Side-chain replacements in a nanobody designed against a MarR family regulator

The target is a bacterial MarR family transcriptional regulator.

Target sequence: MAVKIARIYDAKEEKGVRVLTDRVWPRGVSKEDANLDHWLKEVAPTSDLRKWFNHDPQLFGAFKEKYEKELRENDDQKEAFEELKQIVKESKQDVLLLFAAKDTEHNQAVILKDLLDNQ

Starting nanobody, numbered sequentially rather than by an antibody scheme: EVQLVESGGGLVQPGRSLTLSCAASGFTVSDKDMGWYRQAPGKQRELVAAILFGQTEYADSVKGRFTISRDNAKNSIYLQMNSLRPEDTALYYCARILNPFTLRVHVWGQGTQVTVSS

Structure prediction before any mutation:
């Protein structure tokens, strides 16, 4: 069993436990097409942090540090991250972390995968 | 501090109506998955009505009689209960739902008692 990440728009045929990690539902994706097992919207960066980051690759290092701090300190995000860890621990299949951002290298799912791989 | 506070419970006769209110503090309800659960004596807590993915869902036993709604300006959700039956007697809980697929609850209210009897 492995934790994988994929862009939701590109992952229609990817198999496994499908977990959406965005706070807001992706535009143009129906529930049927998404075929999600979980939506943990509270695990996502806060709206303020997401706006500050604004998809800027130059800010990704700082974004990662701020987001990891949120996951340790904000009760809502901490609870959601504990749920995500439990899903991964109990899964007999690969767990697919889905995101909507176009930048596949600089997003919250990359950070979540790194944290889950190193636990 | 995150809290949910229910109100509006009471003793009512069968066939009557009651409105439950749930005021949220410490977070905004506008983009959250929220629900009403109930626990009758000797039974497990069950989902009654929910707003999941922005859509309302209801237990079969209350469809057509109960309506969940959200008032973002008051940071509250409501449960309108019409045509009440003795079987609706229960402690009613407001809940913030963490995972809309598993219905795992993040935050519970303290509950408000609804008793339906002659």
């Amino acid at each position: 069993m492995a934790v994988k990440i994929a862009r939701i728009y590109d992952a229609k045929e990817e198999k496994g436990v499908r977990v959406l990690t965005d706070r807001v539902w992706p535009r143009g994706v129906s529930k049927e097409d998404a075929n999600l097992d979980h939506w943990l919207k509270e695990v996502a960066p806060t709206s303020d942090l997401r706006k500050w980051f604004n998809h800027d690759p130059q800010l990704f290092g700082a974004f990662k540090e701020k987001y990891e701090k949120e996951l340790r300190e904000n009760d809502d995000q901490k609870e959601a991250f504990e749920e995500l860890k439990q899903i991964v621990k109990e899964s007999k299949q690969d767990v697919l972390l889905l995101f909507a951002a176009k930048d596949t290298e600089h997003n919250q799912a990359v950070i979540l995968k790194d944290l889950l791989d190193n636990q | 501090e995150v809290q949910l506070v229910e109100s509006g419970g009471g003793l009512v006769q069968p066939g009557r109506s009651l409105t439950l209110s749930c005021a949220a503090s410490g977070f905004t309800v506008s983009d959250k998955d929220m629900g009403w659960y109930r626990q009758a004596p000797g039974k497990q807590r069950e989902l009654v009505a929910a707003i999941l993915f922005g859509q309302t869902e209801y237990a079969d036993s209350v469809k057509g009689r109960f309506t969940i709604s959200r008032d973002n300006a008051k940071n509250s959700i409501y449960l309108q209960m019409n045509s009440l039956r003795p079987e609706d007697t229960a402690l009613y809980y407001c809940a913030r739902i963490l995972n809309p697929f598993t219905l795992r609850v993040h935050v519970w209210g303290q509950g408000t008692q609804v008793t339906v009897s002659s």

All structures and binding outcomes described here come from computation, not from experimental measurement.

The first variant, R96F+L98E in the nanobody's CDR3, ranks far worse than the starting design. Originally, R96 forms salt bridges with target E42 and D76, while L98 rests against target E42, A80 and E83. The variant cannot be placed reliably on the target. Removing a positive charge and adding a negative one probably suits this acidic surface poorly, although the two effects are not separated.

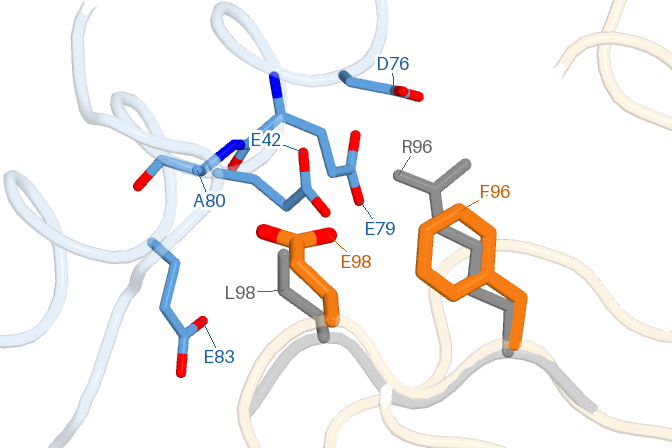
R96F+L98E laid onto the earlier pose, with old side chains in gray, new ones in orange, and target E42, D76, E79, A80 and E83 in blue. The close-ups each come from a single predicted structure, whose polar contacts are dashed; only those that persist from model to model count as bonds in the text.

F101T, also in CDR3, gives a predicted loss. F101 lies across the target loop formed by L36, D37, H38 and W39, whereas the threonine variant has no dependable binding geometry. A small, polar side chain may offer this loop too little hydrophobic surface.

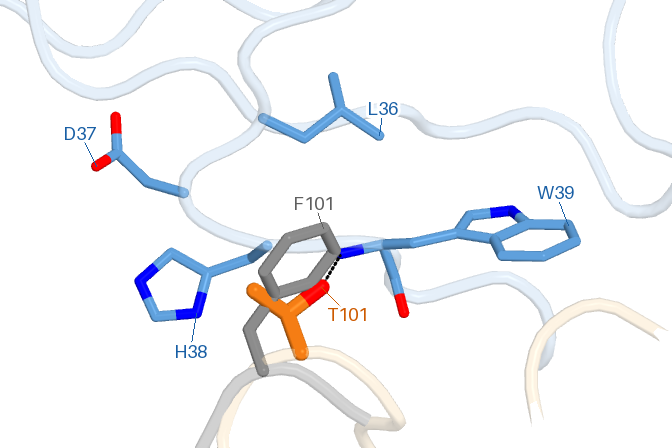
F101T beside target L36, D37, H38 and W39.

H106R in CDR3 outperforms the starting design in silico and becomes the current lead. The histidine's hydrogen bond to target D76 gives way to a salt bridge, and contact with target E79 persists. Arginine is longer and more consistently charged than histidine, which plausibly suits this acidic helix.

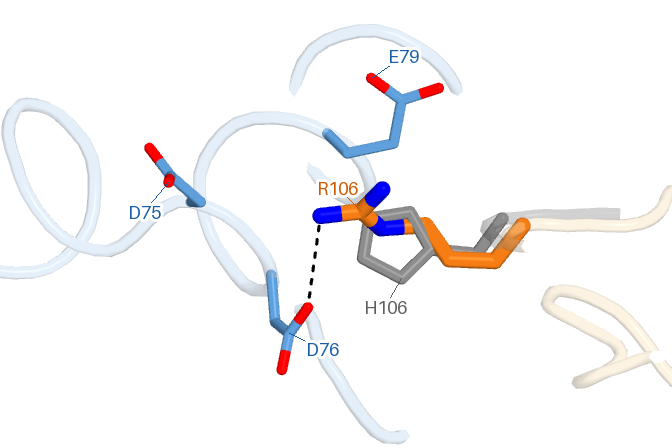
H106R beside target D75, D76 and E79.

With N99S in CDR3, the modelled interaction gets much weaker. In the current lead, N99 hydrogen-bonds to target H38 and sits against H38 and L40. Serine may be too short to do the same, but the variant's placement is too uncertain to assign contacts.

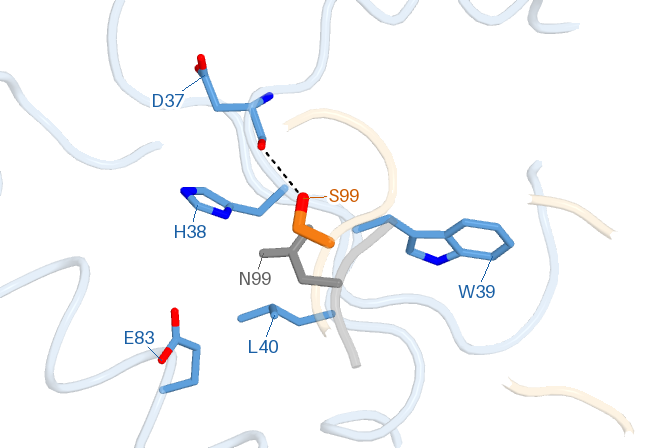
N99S with target H38, W39, L40 and E83.

P100L+F101Q is predicted to be severely damaging. Nanobody P100 touches target W39, and F101 covers target L36 through W39; without them, no convincing complex emerges. Loss of proline's backbone restraint, added polarity at position 101, or both could be responsible.

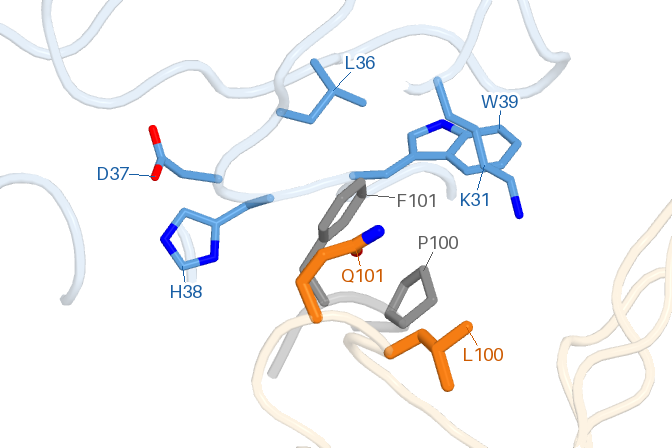
P100L+F101Q near target K31 and L36 through W39.

L98Q brings a large predicted gain and is carried forward. Leucine merely leans on target A80 and E83, whereas glutamine keeps the A80 contact and hydrogen-bonds to E83. The neighbouring nanobody residue N99 also acquires a hydrogen bond to E83. An amide probably makes a better partner for this carboxylate than a hydrocarbon does.

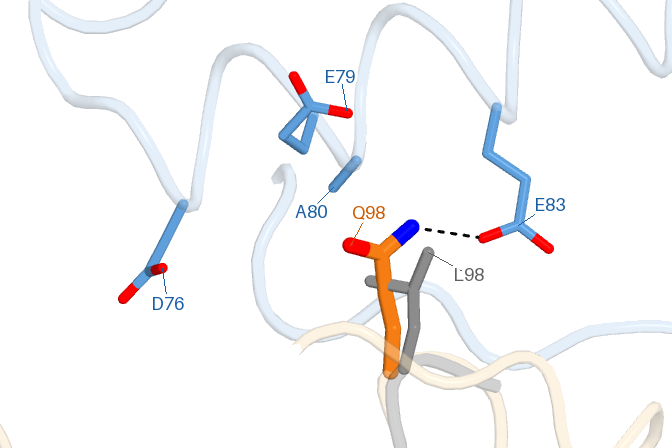
L98Q facing target D76, E79, A80 and E83.

Q55G+F101V ranks better, and both replacements join the current lead. Position 55 in CDR2 has no persistent target contact before or after. V101 still meets target L36, D37 and H38, but not W39. Elsewhere, nanobody K32 and E57 gain salt bridges to target E42 and K31, respectively, N99 gains a hydrogen bond to the target W39 backbone, and nanobody F53 loses contact with K31. This wider adjustment may explain the improvement, which cannot be assigned to either replacement alone.

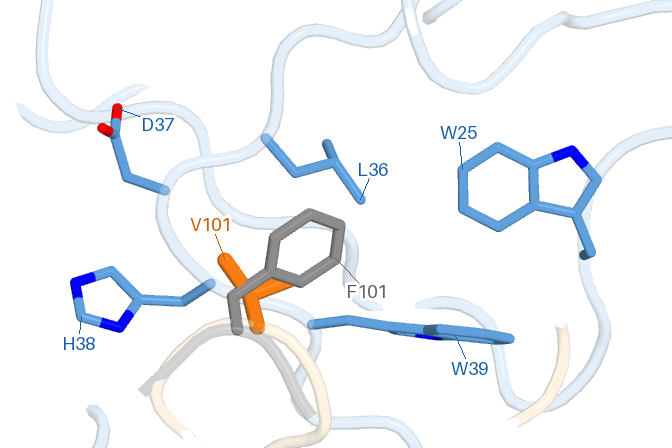
F101V with target W25 and L36 through W39.

Q98I+R106Y underperforms the current lead in silico by a wide margin. I98 contacts target E79 and A80 but lacks glutamine's hydrogen bond to E83. Y106 lies against target D76 and E79, with a hydrogen bond to D76 in place of the salt bridge, and nanobody P100 loses contact with target K41. The added packing seems a poor substitute for the lost charge and amide.

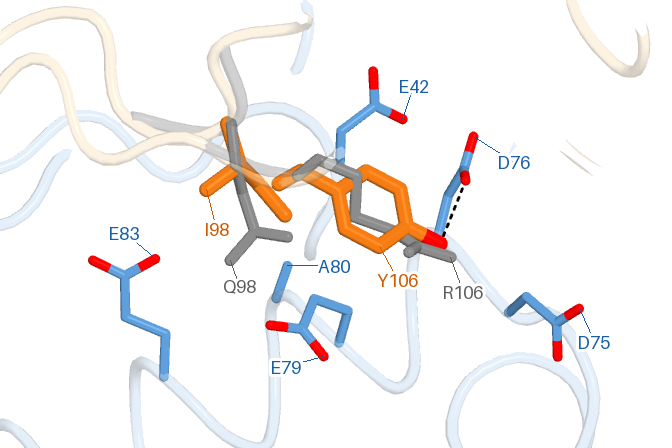
Q98I+R106Y among target D76, E79, A80 and E83.

R106H, a return to the starting residue, produces a large predicted loss. Histidine stays against target E79 but gives up the salt bridge to D76. The bridges from nanobody E57 to target K31 and from nanobody R96 to target E42 also disappear, suggesting that R106 helps seat the wider interface.

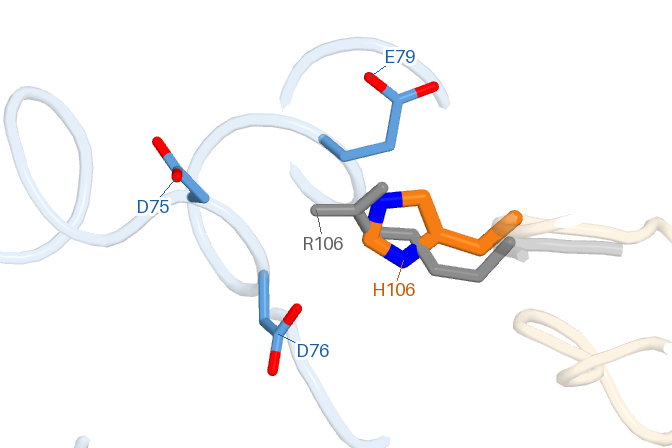
R106H near target D75, D76 and E79.

D31A+R96S ranks worse. D31 in CDR1 only grazes target K41, whereas R96 bridges to target E42 and D76, and neither new residue keeps a steady contact. Nanobody K32 picks up a salt bridge to D76, apparently without fully compensating. The missing arginine is the likelier cause, though it is not tested alone.

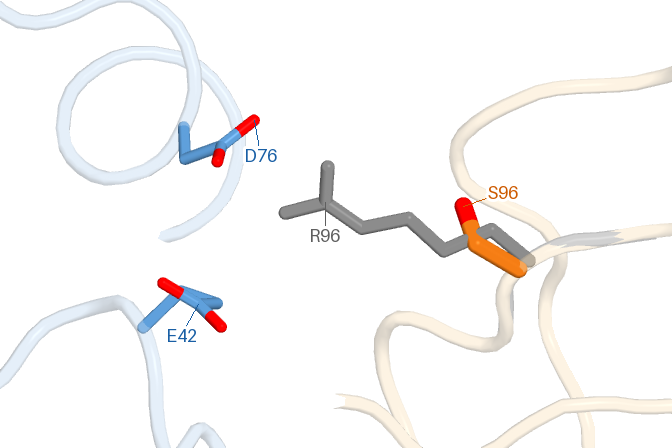
R96S opposite target E42 and D76.

For F53M+Q98R, the modelled interaction becomes far weaker. F53 in CDR2 contacts target W25 and W39, while methionine reaches only W39. R98 exchanges glutamine's contacts with target A80 and E83 for salt bridges to E42 and E79, and nanobody R106 also bridges to E79. However, nanobody K32 loses target E42, and N99 loses target L40 and the W39 backbone. Extra positive charge may therefore displace useful interactions even on an acidic surface, although F53M could also account for the loss.

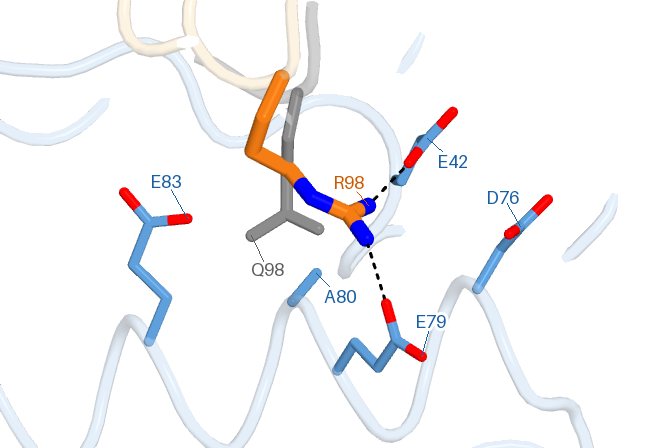
Q98R with target E42, D76, E79, A80 and E83.

R104H in CDR3 is predicted to be tolerated, ranking about level with the current lead, and is not adopted. Both side chains rest on target E83, although nanobody P100 loses its contact with target K41. In this background, a full positive charge at position 104 appears dispensable.

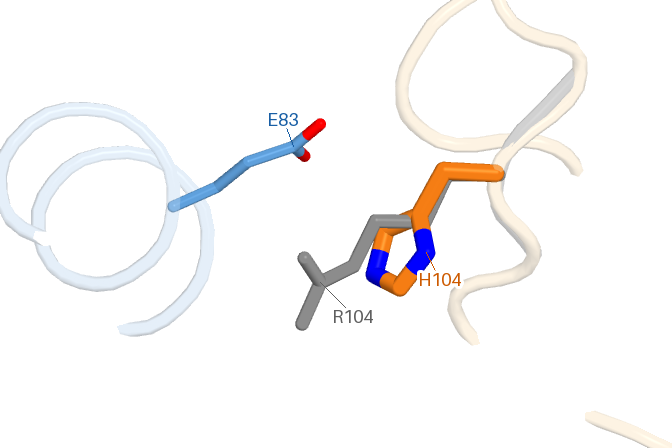
R104H next to target E83.

Q98L+V101F, which restores two starting residues, ranks far worse. F101 adds target K31 and W39 to the contacts made by valine. L98 touches target A80 and E83, but neither it nor nanobody N99 hydrogen-bonds to E83. Nanobody K32 and P100 also separate from target E42 and K41, respectively. The ring's broader coverage does not appear to offset these losses.

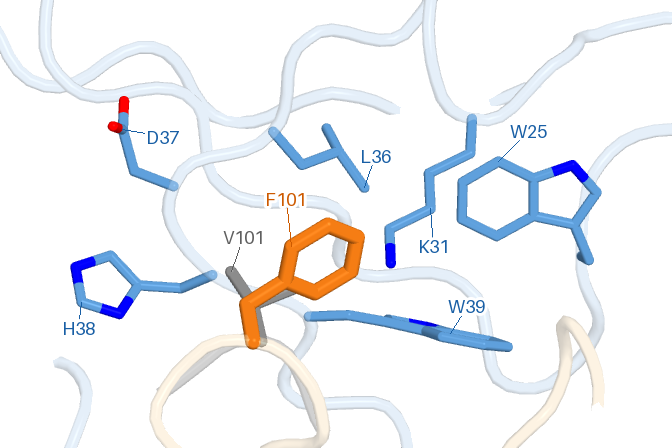
V101F beside target W25, K31 and L36 through W39.

N99Y is predicted to be highly damaging. Asparagine hydrogen-bonds to target H38, E83 and the W39 backbone. Tyrosine makes none of these bonds and instead lies against target L40, E79, A80 and E83, with the nanobody docked differently. Together with N99S, this suggests that the site depends on both the size and the amide of asparagine.

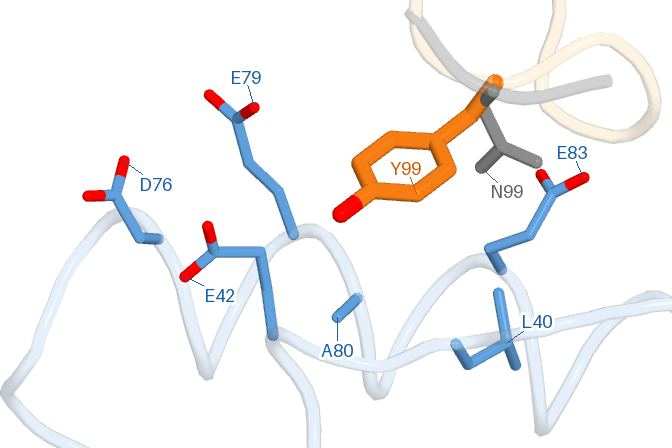
N99Y, with the old binder laid onto the new pose, near target L40, E79, A80 and E83.

Q98L on its own strongly underperforms in silico. Leucine retains contact with target A80, but the hydrogen bonds from positions 98 and 99 to target E83 vanish, and nanobody K32 and P100 again lose target E42 and K41. Nanobody R106 engages target D76 and E79 more extensively, without rescuing the result. This replacement alone could thus explain the outcome of Q98L+V101F.

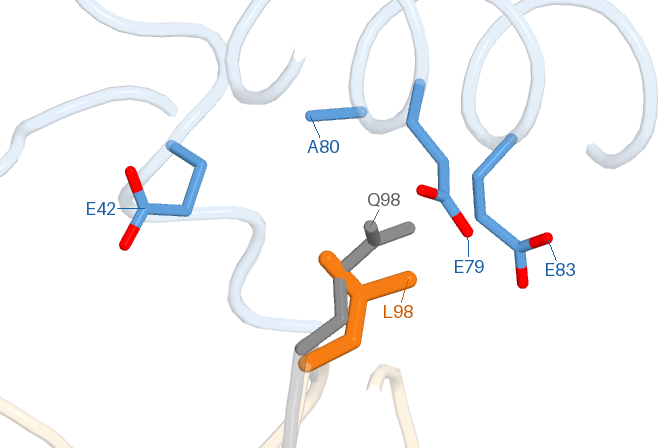
Q98L facing target E42, E79, A80 and E83.

D33G+F53Y gives a large predicted loss. Glycine removes the salt bridge from CDR1 to target K41, while tyrosine preserves the contacts with target W25 and W39. Nanobody P100 also loses K41, and K32 loses target E42. The contacts point toward D33G, but a penalty from the added hydroxyl cannot be excluded.

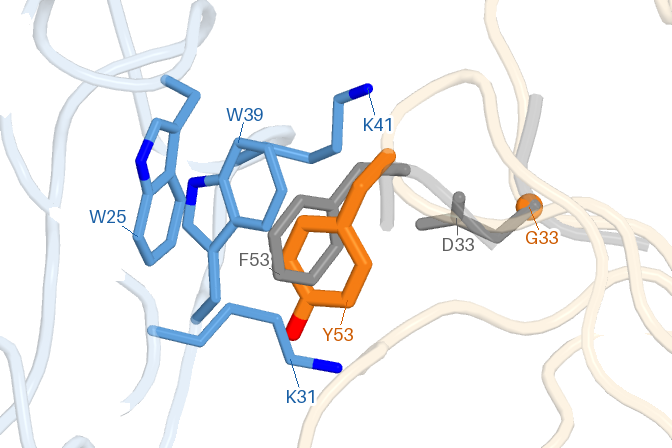
D33G+F53Y with target W25, K31, W39 and K41.

R106K ranks far worse, despite conserving the charge. Lysine keeps the salt bridge to target D76 and adds one to E79, so the local contacts do not explain the result. Elsewhere, nanobody K32 loses target E42 and N99 loses target L40, hinting that the shape of arginine's guanidinium group matters for the overall fit.

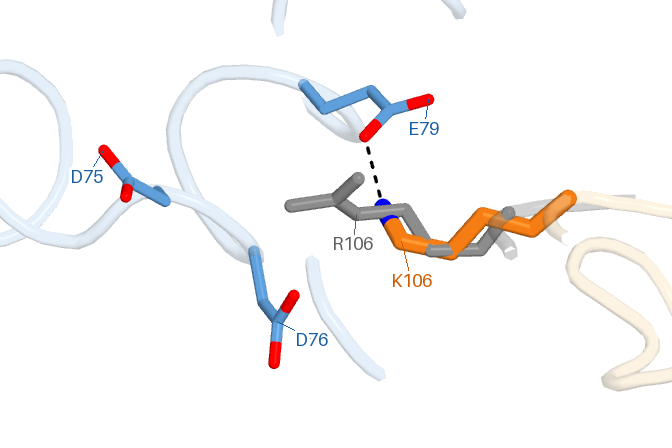
R106K alongside target D75, D76 and E79.

R96E+R106G makes the modelled interaction much weaker. In the current lead both arginines pair with target D76, and R96 also pairs with target E42. The variant has no well-defined position on the target. As with R96F+L98E, charge repulsion is a plausible contributor.

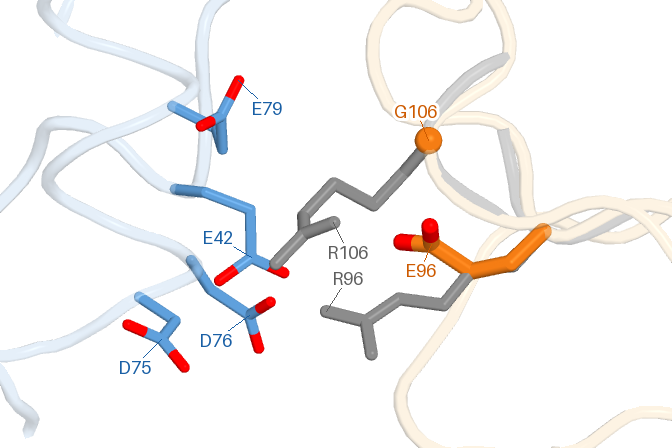
R96E+R106G laid onto the earlier pose, with target E42, D75, D76 and E79.

R106P also leads to a large predicted loss. Proline touches target E79 but cannot form the salt bridge to D76. Nanobody E57, R96 and Q98 lose their polar links to target K31, E42 and E83, respectively. Besides removing the charge, proline may distort the base of CDR3.

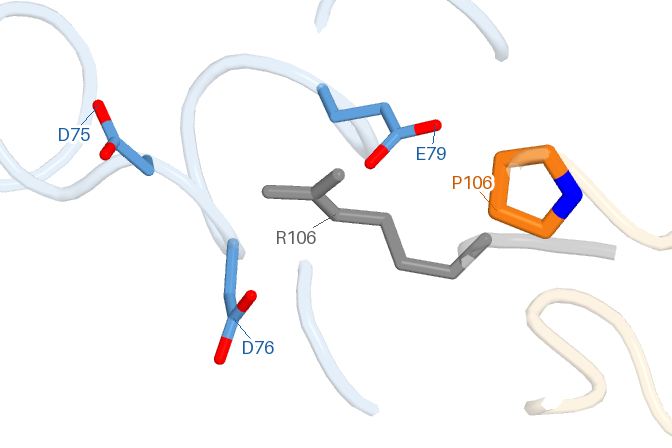
R106P close to target D75, D76 and E79.

The best design overall carries Q55G+L98Q+F101V+H106R. It ranks far better than the starting nanobody, and its interface is predicted with confidence.

Final sequence: EVQLVESGGGLVQPGRSLTLSCAASGFTVSDKDMGWYRQAPGKQRELVAAILFGGTEYADSVKGRFTISRDNAKNSIYLQMNSLRPEDTALYYCARIQNPVTLRVRVWGQGTQVTVSS

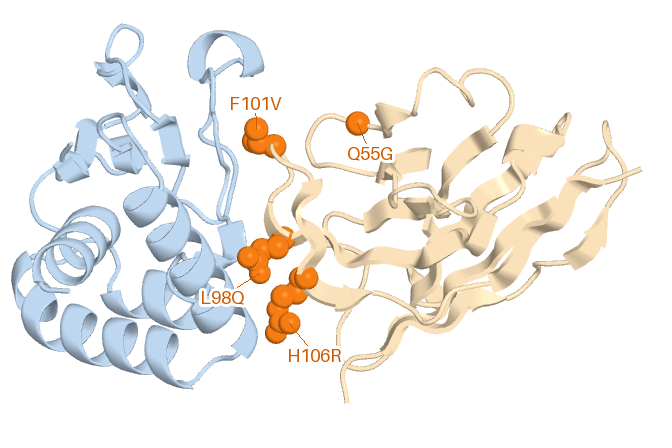
The whole final complex, with the target in pale blue, the nanobody in pale orange, and side chains that differ from the start as orange spheres.

The predictions favor a binder that meets the target's acidic helical surface with well-placed positive charges and amides. These are arginine at 96 for target E42 and D76, arginine at 106 for target D76, lysine at 32 for target E42, and glutamine at 98 with asparagine at 99 for target E83. N99 also links to the target's H38–L40 loop. The target's basic K41 and K31 pair with acidic nanobody residues D33 and E57. Around target W25 and L36 through W39, the favored design uses nonpolar F53, P100 and V101, though valine's advantage is seen only together with Q55G. Position 104 accepts arginine or histidine.

The predictions disfavor leucine at 98, serine or tyrosine at 99, and every tested alternative to arginine at 106, including lysine. Polar residues at 101 and removal of R96 or D33 also appear best avoided, although much of that evidence comes from combined replacements.